The target is MaoC family dehydratase.

Target sequence: MAQENLPELVYDNLVIGEELGSYEYLLTQEMIDEYRKSVDDPKGLFPTIAVKHDATALGLAYEDNTGGVNAGNEMEFHNPPIAGKIIKVTGRVHDKYTRRDKPYLVIEATATDEDGRLIEKMRTYQMKKPDEVGKKWHPQG

Starting nanobody, numbered sequentially: QLQLVESGGGLVQAGGSMRLSCAASRNVANYWMGWHRQAPGKQRELVAKIWFLAPEYADSVKGRFTISRDNTKNTVYLQMNSLKVEDTAVYYCAAETANGRYEYWGQGTQVTVSS

Predicted starting complex, target first:
């Protein structure tokens, strides 16, 4: 059977409210401890210690070759994460808009544990831009 | 479309070491990354895989092989120490989305361990 390819992200084709998919992972104490070591700004409980929930969720649905610049984050903190629990993350296109002729994409990722407790929601704002001229992919040894 | 390119294979004597590299054509930080191998006449088997901070290994390579990644170079490595003749195989790099729906493979690199 031929392998299906992840569809390429085309900004104009994205629909507000579109579900991006879901994934699960086991939350470990090591993941929590790594978060404690990262000095924090109020970016959220999980932003980089376990998995970037929003970027991972977008990557379930699309291959994103458009580039982008982080333009902001919003976090809703609900229940504390508990090591040993399975975390389910579901992502959706939260918003799209144009500002100063630049396209913006907002992805919302929602994390719940196996007991049904809402842990957090993260909304990440990206200003999308085309690839820069002259950049090329190269294998690294 | 994600492309994976393996390198570093070759001939090595038993007891020796070798490092394989897998270069990805774009960012793979949010993928399960892994190494599989296929010996002549055998089915392909998982050797090691890694998700963010959590490596997993086949029992036959635990303590001898180490998987690691450098996300700034979009590259995954397999350090193979204390090599045995039975480690002889074509080694394949693989990438899998977090939900397992999409899977990408490299073309493989031959590792041959002589006694």
């Amino acid at each position: 059977m031929a392998q299906e390819n992840l569809p390429e992200l085309v900004y104009d084709n994205l629909v507000i409210g579109e579900e991006l998919g879901s994934y699960e992972y086991l939350l470990t104490q090591e993941m929590i401890d790594e978060y404690r070591k990262s000095v924090d700004d109020p970016k959220g409980l999980f932003p980089t210690i376990a998995v970037k929930h929003d970027a991972t969720a977008l990557g379930l649905a699309y291959e994103d070759n458009t580039g982008g610049v982080n333009a902001g984050n919003e976090m809703e903190f609900h229940n504390p994460p508990i090591a040993g629990k399975i975390i389910k993350v579901t992502g959706r296109v939260h918003d799209k808009y144009t500002r100063r002729d630049k396209p913006y994409l907002v992805i919302e990722a929602t994390a719940t544990d196996e007991d049904g407790r809402l842990i957090e929601k993260m909304r990440t704002y990206q200003m999308k831009k085309p690839d820069e001229v002259g950049k090329k992919w190269h294998p690294q040894g | 479309q994600l492309q994976l390119v393996e390198s570093g294979g070759g001939l090595v004597q038993a007891g020796g070491s070798m490092r394989l590299s897998c270069a990805a054509s774009r960012n793979v930080a949010n993928y399960w990354m892994g190494w599989h191998r296929q010996a002549p006449g055998k089915q392909r088997e998982l050797v090691a895989k890694i998700w963010f901070l959590a490596p997993e290994y086949a029992d036959s390579v635990k303590g001898r092989f180490t998987i690691s990644r450098d996300n700034t170079k979009n590259t995954v490595y397999l350090q193979m120490n204390s090599l045995k003749v039975e480690d002889t195989a074509v080694y394949y790099c693989a990438a899998e989305t977090a939900n397992g729906r999409y899977e990408y493979w490299g073309q493989g690199t031959q590792v041959t361990v002589s006694s």

Every structure and outcome here is computed rather than measured, with each substitution judged by how a prediction model rates the interface.

The first mutant carries p.Arg26Lys and p.Glu103Gln. In the binder, Arg26 of CDR1 forms a salt bridge with target Glu63, while Glu103 of CDR3 only grazes target Gln3. Predicted binding is essentially unchanged, so the starting design remains the template, the best design so far. Lys26 keeps the salt bridge, suggesting that either positive side chain serves. New hydrogen bonds to target Asn65 and Gln3 bring no evident gain.

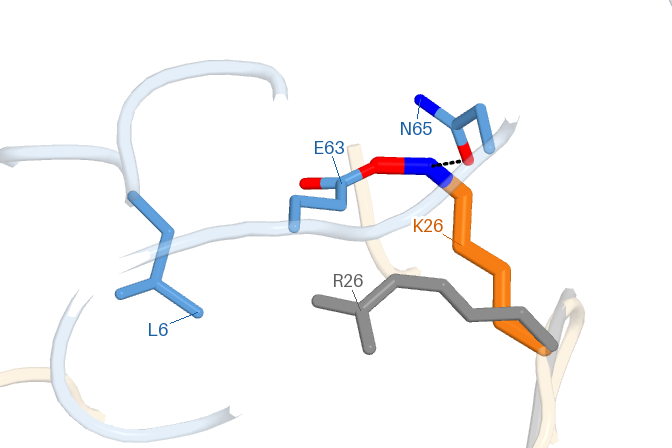
The p.Arg26Lys substitution near target Glu63 and Asn65, with the old side chain gray, the new one orange and target residues blue. Dashes in these pictures mark polar contacts in a single prediction; the description keeps to bonds found in a majority of the models.

Next, p.Ala29Glu and p.Glu103Arg replace a CDR1 alanine with no lasting contact and the glutamate beside target Gln3. This mutant ranks better and becomes the template. Glu29 forms a salt bridge with target Lys52, whereas Arg103 finds no stable partner. Binder Gln3 and Val5 also settle against target Trp137, and binder Trp51 against target Thr56. The new charge pair is a plausible cause, though neither substitution is tested alone.

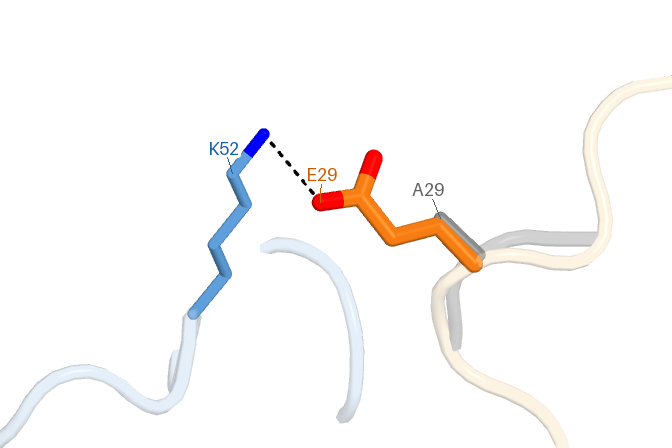
The p.Ala29Glu substitution beside target Lys52.

The pair p.Arg26Gly and p.Ala98Phe alters the partner of target Glu63 and a CDR3 alanine resting on target Tyr23. The mutant comes out far behind in the prediction, and the model cannot place it reliably. Glycine cannot form the salt bridge, and phenylalanine may be too bulky for the alanine's space, so either could be responsible.

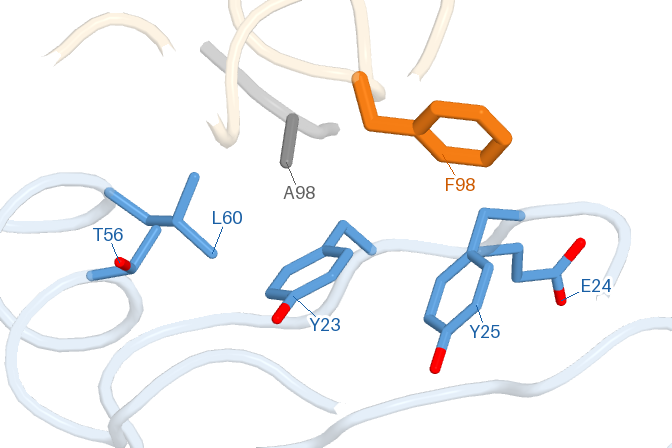
The p.Ala98Phe substitution among target Tyr23, Tyr25, Thr56 and Leu60.

On its own, p.Tyr102Glu replaces a CDR3 ring that lies along target Glu4, Asn5 and Leu6. Predicted binding is greatly reduced, with no dependable arrangement of the complex. Glutamate probably both sacrifices the ring's broad packing surface and brings a negative charge near target Glu4.

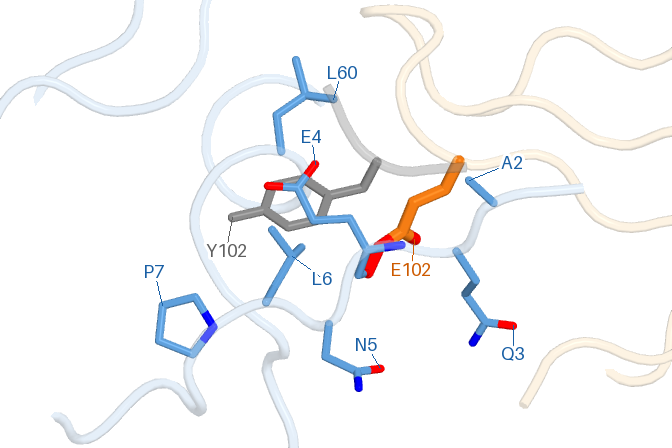
The p.Tyr102Glu substitution beside target Glu4, Asn5 and Leu6.

In CDR1, p.Asn30Ile changes a residue that touches target Thr56. The mutant is superior by the score and is carried forward. Ile30 contacts both Ala55 and Thr56 on a target helix, although the binder's framework loses its contacts with target Trp137. A branched, nonpolar side chain likely suits the methyl groups of these helix residues better than an amide does.

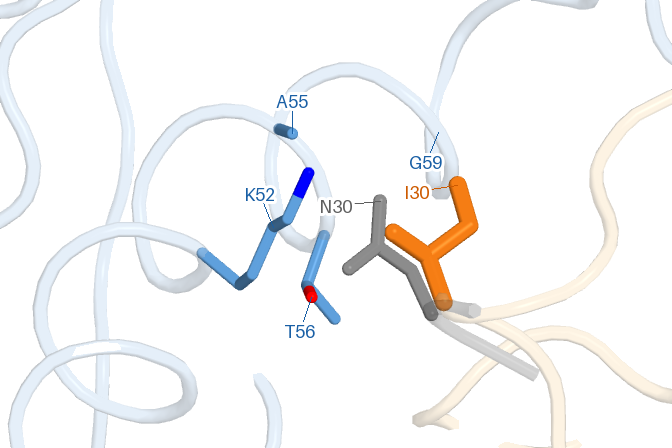
The p.Asn30Ile substitution near target Ala55 and Thr56.

Another mutant combines p.Leu53Phe with p.Arg103Glu. In this template, Leu53 of CDR2 has no consistent partner, and Arg103 brushes target Gln3 and Glu4. The ranking is about level, so neither substitution is kept. Phe53 reaches target Glu30, Met31, Glu34 and Ala50, while binder Leu2 loses a backbone hydrogen bond to target Glu63. Touching more of the target does not necessarily make a better predicted binder.

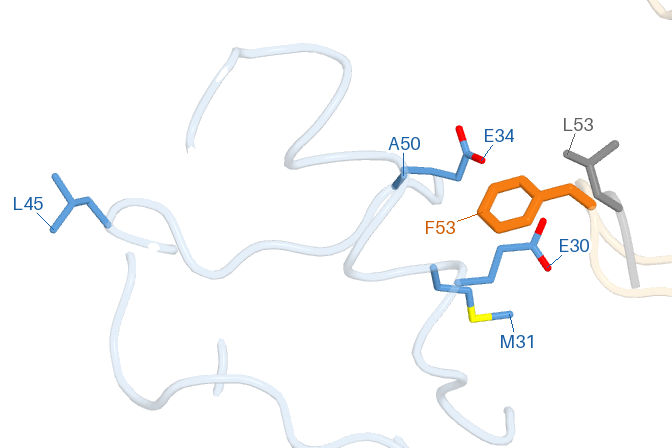
The p.Leu53Phe substitution with target Glu30, Met31, Glu34 and Ala50.

With p.Tyr31Ala and p.Tyr102Trp, two binder tyrosines change: the first skims target Leu6, and the second covers target Glu4 through Leu6. The mutant ranks far worse and has no trustworthy placement. Tryptophan may be too large here, or Tyr31 may support the binder's own loops.

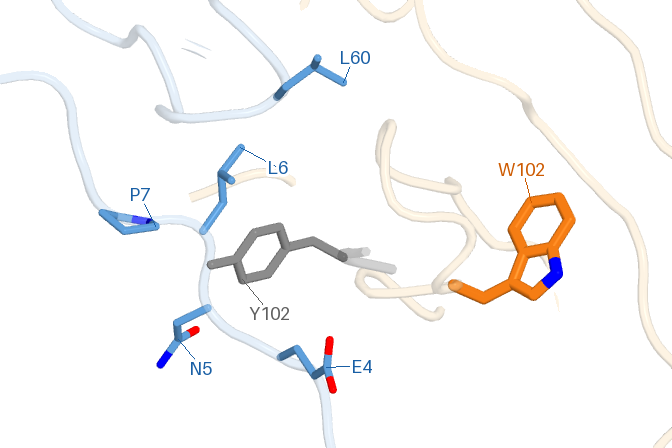
The p.Tyr102Trp substitution laid onto the earlier design's pose, near target Glu4, Asn5 and Leu6.

The substitutions p.Leu53Ile and p.Asn99Arg affect the unengaged CDR2 leucine and a CDR3 asparagine lying against target Leu60. The result is a much poorer predicted binder, whose position is too uncertain for contacts to be read. A long, charged arginine may fit badly beside that nonpolar leucine, but the isoleucine could also contribute.

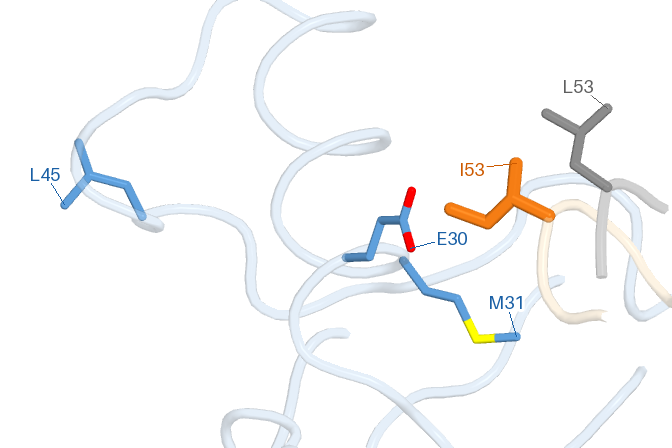
The p.Leu53Ile substitution near target Glu30, Met31 and Leu45.

Within CDR3, p.Asn99Tyr and p.Tyr102Phe change the residues facing target Leu60 and target Glu4 through Leu6, respectively. Predicted binding is sharply reduced, and no convincing complex emerges. Phenylalanine lacks only tyrosine's hydroxyl, so it is tempting to blame the bulk at position 99, but this pair cannot show that the hydroxyl is dispensable.

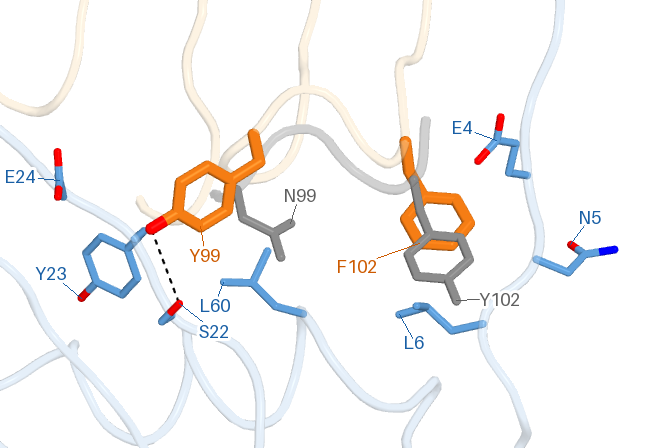
The p.Tyr102Phe and p.Asn99Tyr substitutions with target Asn5, Leu6, Tyr23 and Leu60.

Combining p.Glu29Ala with p.Tyr102Val changes the partner of target Lys52 and the ring along target Glu4 through Leu6. This mutant is far inferior by the score, and its placement is unresolved. Alanine cannot make the salt bridge, and valine is probably too short to stand in for the ring.

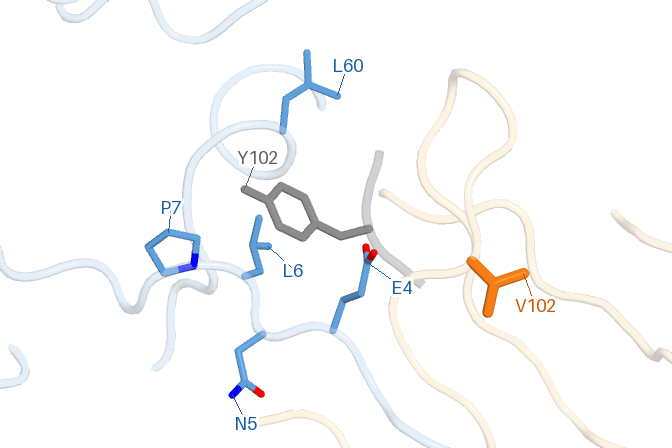
The p.Tyr102Val substitution laid onto the earlier design's pose, beside target Glu4, Asn5 and Leu6.

In the mutant with p.Thr97Asp and p.Arg103Ser, the old threonine rests on target Leu6 and the old arginine lightly meets target Gln3 and Glu4. It ranks much worse. Asp97 now lies against target Leu60, and Ser103 only grazes target Gln3. Binder Asn99 moves from target Leu60 to Ser22 and Tyr23, and binder Leu2 and Arg26 lose contacts with target Glu63. A carboxylate among leucines is costly to strip of water, which may explain the rearrangement, though the serine's share is unknown.

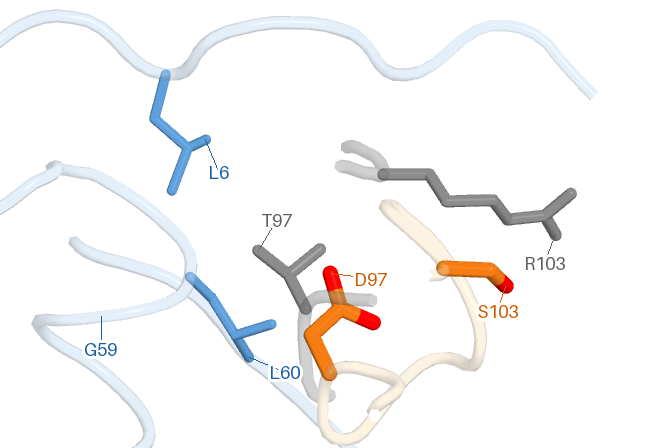
The p.Thr97Asp and p.Arg103Ser substitutions with target Leu6, Gly59 and Leu60.

The pair p.Ile30Ser and p.Trp51Phe replaces the isoleucine on target Ala55 and Thr56 and a CDR2 tryptophan on target Tyr23. The mutant comes out behind in the prediction. Ser30 keeps only Thr56, while Phe51 touches target Tyr23 and Tyr25, and the framework gains contacts with target Trp137 and Pro139. Losing the Ala55 contact may matter, as may the smaller ring.

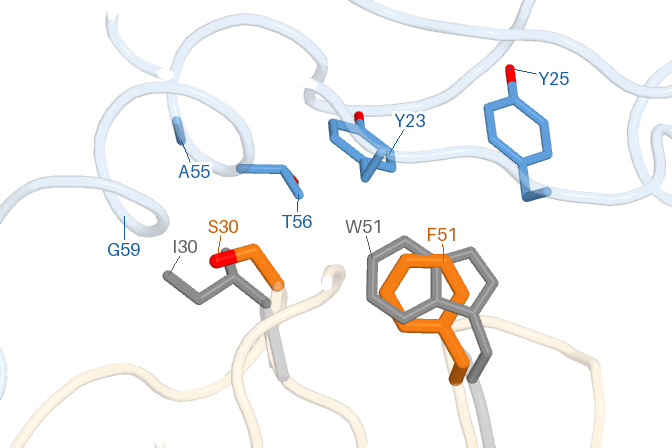
The p.Trp51Phe and p.Ile30Ser substitutions near target Tyr23, Tyr25, Ala55 and Thr56.

Next come p.Arg26His and p.Asn99Trp, at the binder's contacts with target Glu63 and Leu60. Predicted binding is heavily reduced, and the model settles on no clear orientation. Histidine, shorter and mostly neutral, probably cannot sustain the salt bridge, and tryptophan may crowd position 99.

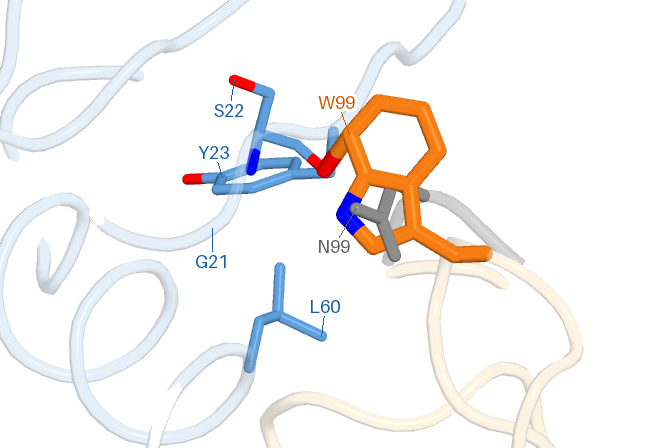
The p.Asn99Trp substitution beside target Ser22, Tyr23 and Leu60.

Together, p.Trp51Phe and p.Tyr102Val revisit the rings on target Tyr23 and target Glu4 through Leu6. This mutant ranks far below the template, and the binder shifts on the target. Phe51 meets target Tyr25, Val51 and Thr56, while Val102 only skims target Ala2 through Glu4. Target Glu63 loses contacts with binder Leu2 and Arg26 and pairs with binder Arg103. The shift is consistent with Tyr102 acting as an anchor.

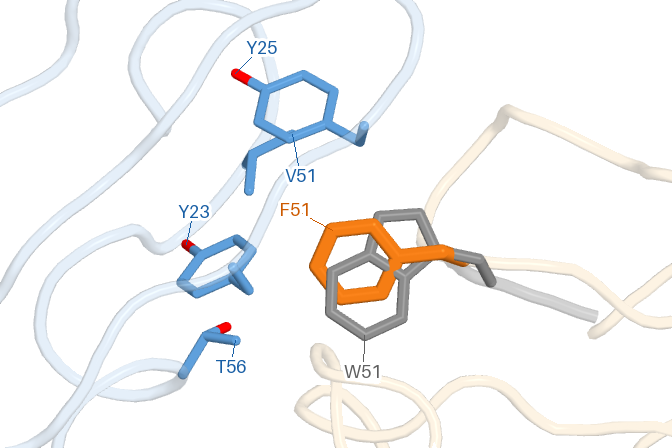
The p.Trp51Phe substitution among target Tyr23, Tyr25, Val51 and Thr56.

The substitutions p.Ile30Thr and p.Phe52Tyr change the isoleucine on target Ala55 and Thr56 and a CDR2 phenylalanine against target Lys52. Predicted binding is improved, and both enter the template. Thr30, branched like isoleucine, preserves both helix contacts. Tyr52 lies against target Val51 and Lys52, and hydrogen bonds to target Thr56 and the Lys52 backbone. The added hydroxyl plausibly helps, although its effect cannot be separated from the threonine's.

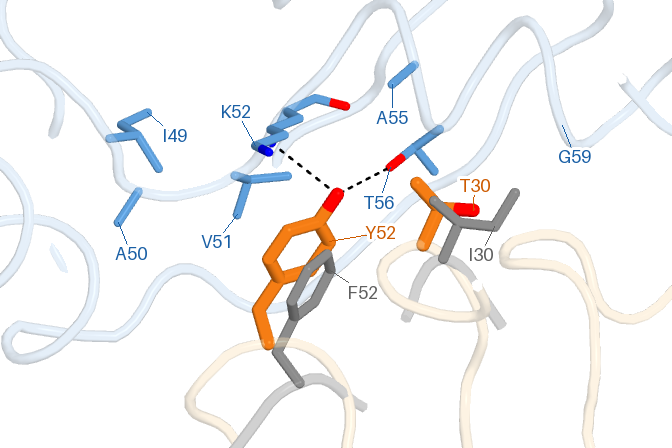
The p.Phe52Tyr and p.Ile30Thr substitutions with target Val51, Lys52, Ala55 and Thr56.

This mutant is the best overall, differing from the start by p.Ala29Glu, p.Asn30Thr, p.Phe52Tyr and p.Glu103Arg. It ranks far better than the start, with moderate confidence in its predicted interface.

Final sequence: QLQLVESGGGLVQAGGSMRLSCAASRNVETYWMGWHRQAPGKQRELVAKIWYLAPEYADSVKGRFTISRDNTKNTVYLQMNSLKVEDTAVYYCAAETANGRYRYWGQGTQVTVSS

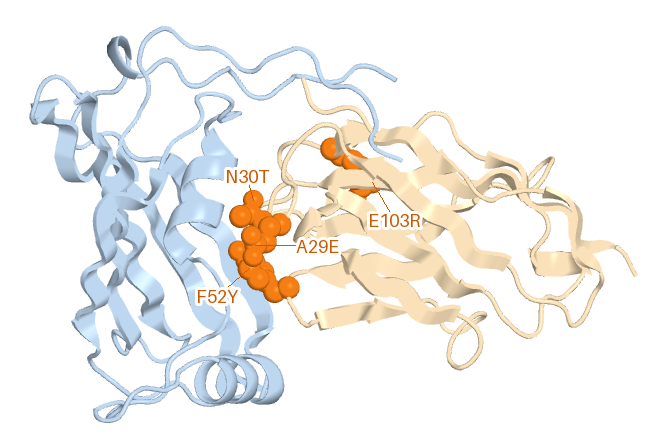
The whole final complex, with the target pale blue, the binder pale orange and side chains that differ from the start as orange spheres.

Against this target, the predictions favor complementary charges in CDR1: a positive residue at binder position 26 for target Glu63, and glutamate at 29 for target Lys52. They favor a branched isoleucine or threonine at 30 against target Ala55 and Thr56. In CDR2, the best design has tryptophan at 51 against target Tyr23 and Tyr25, and tyrosine at 52 to combine packing with hydrogen bonds. Binder positions 53 and 103 appear less decisive.

In CDR3, the predictions favor keeping Tyr102 along target Glu4 through Leu6, with compact, uncharged residues at 97, 98 and 99 facing target Leu6, Tyr23 and Leu60. They argue against replacing that tyrosine, adding bulk or charge at 97 to 99, or removing the positive charge at 26, although most of those warnings rest on paired substitutions.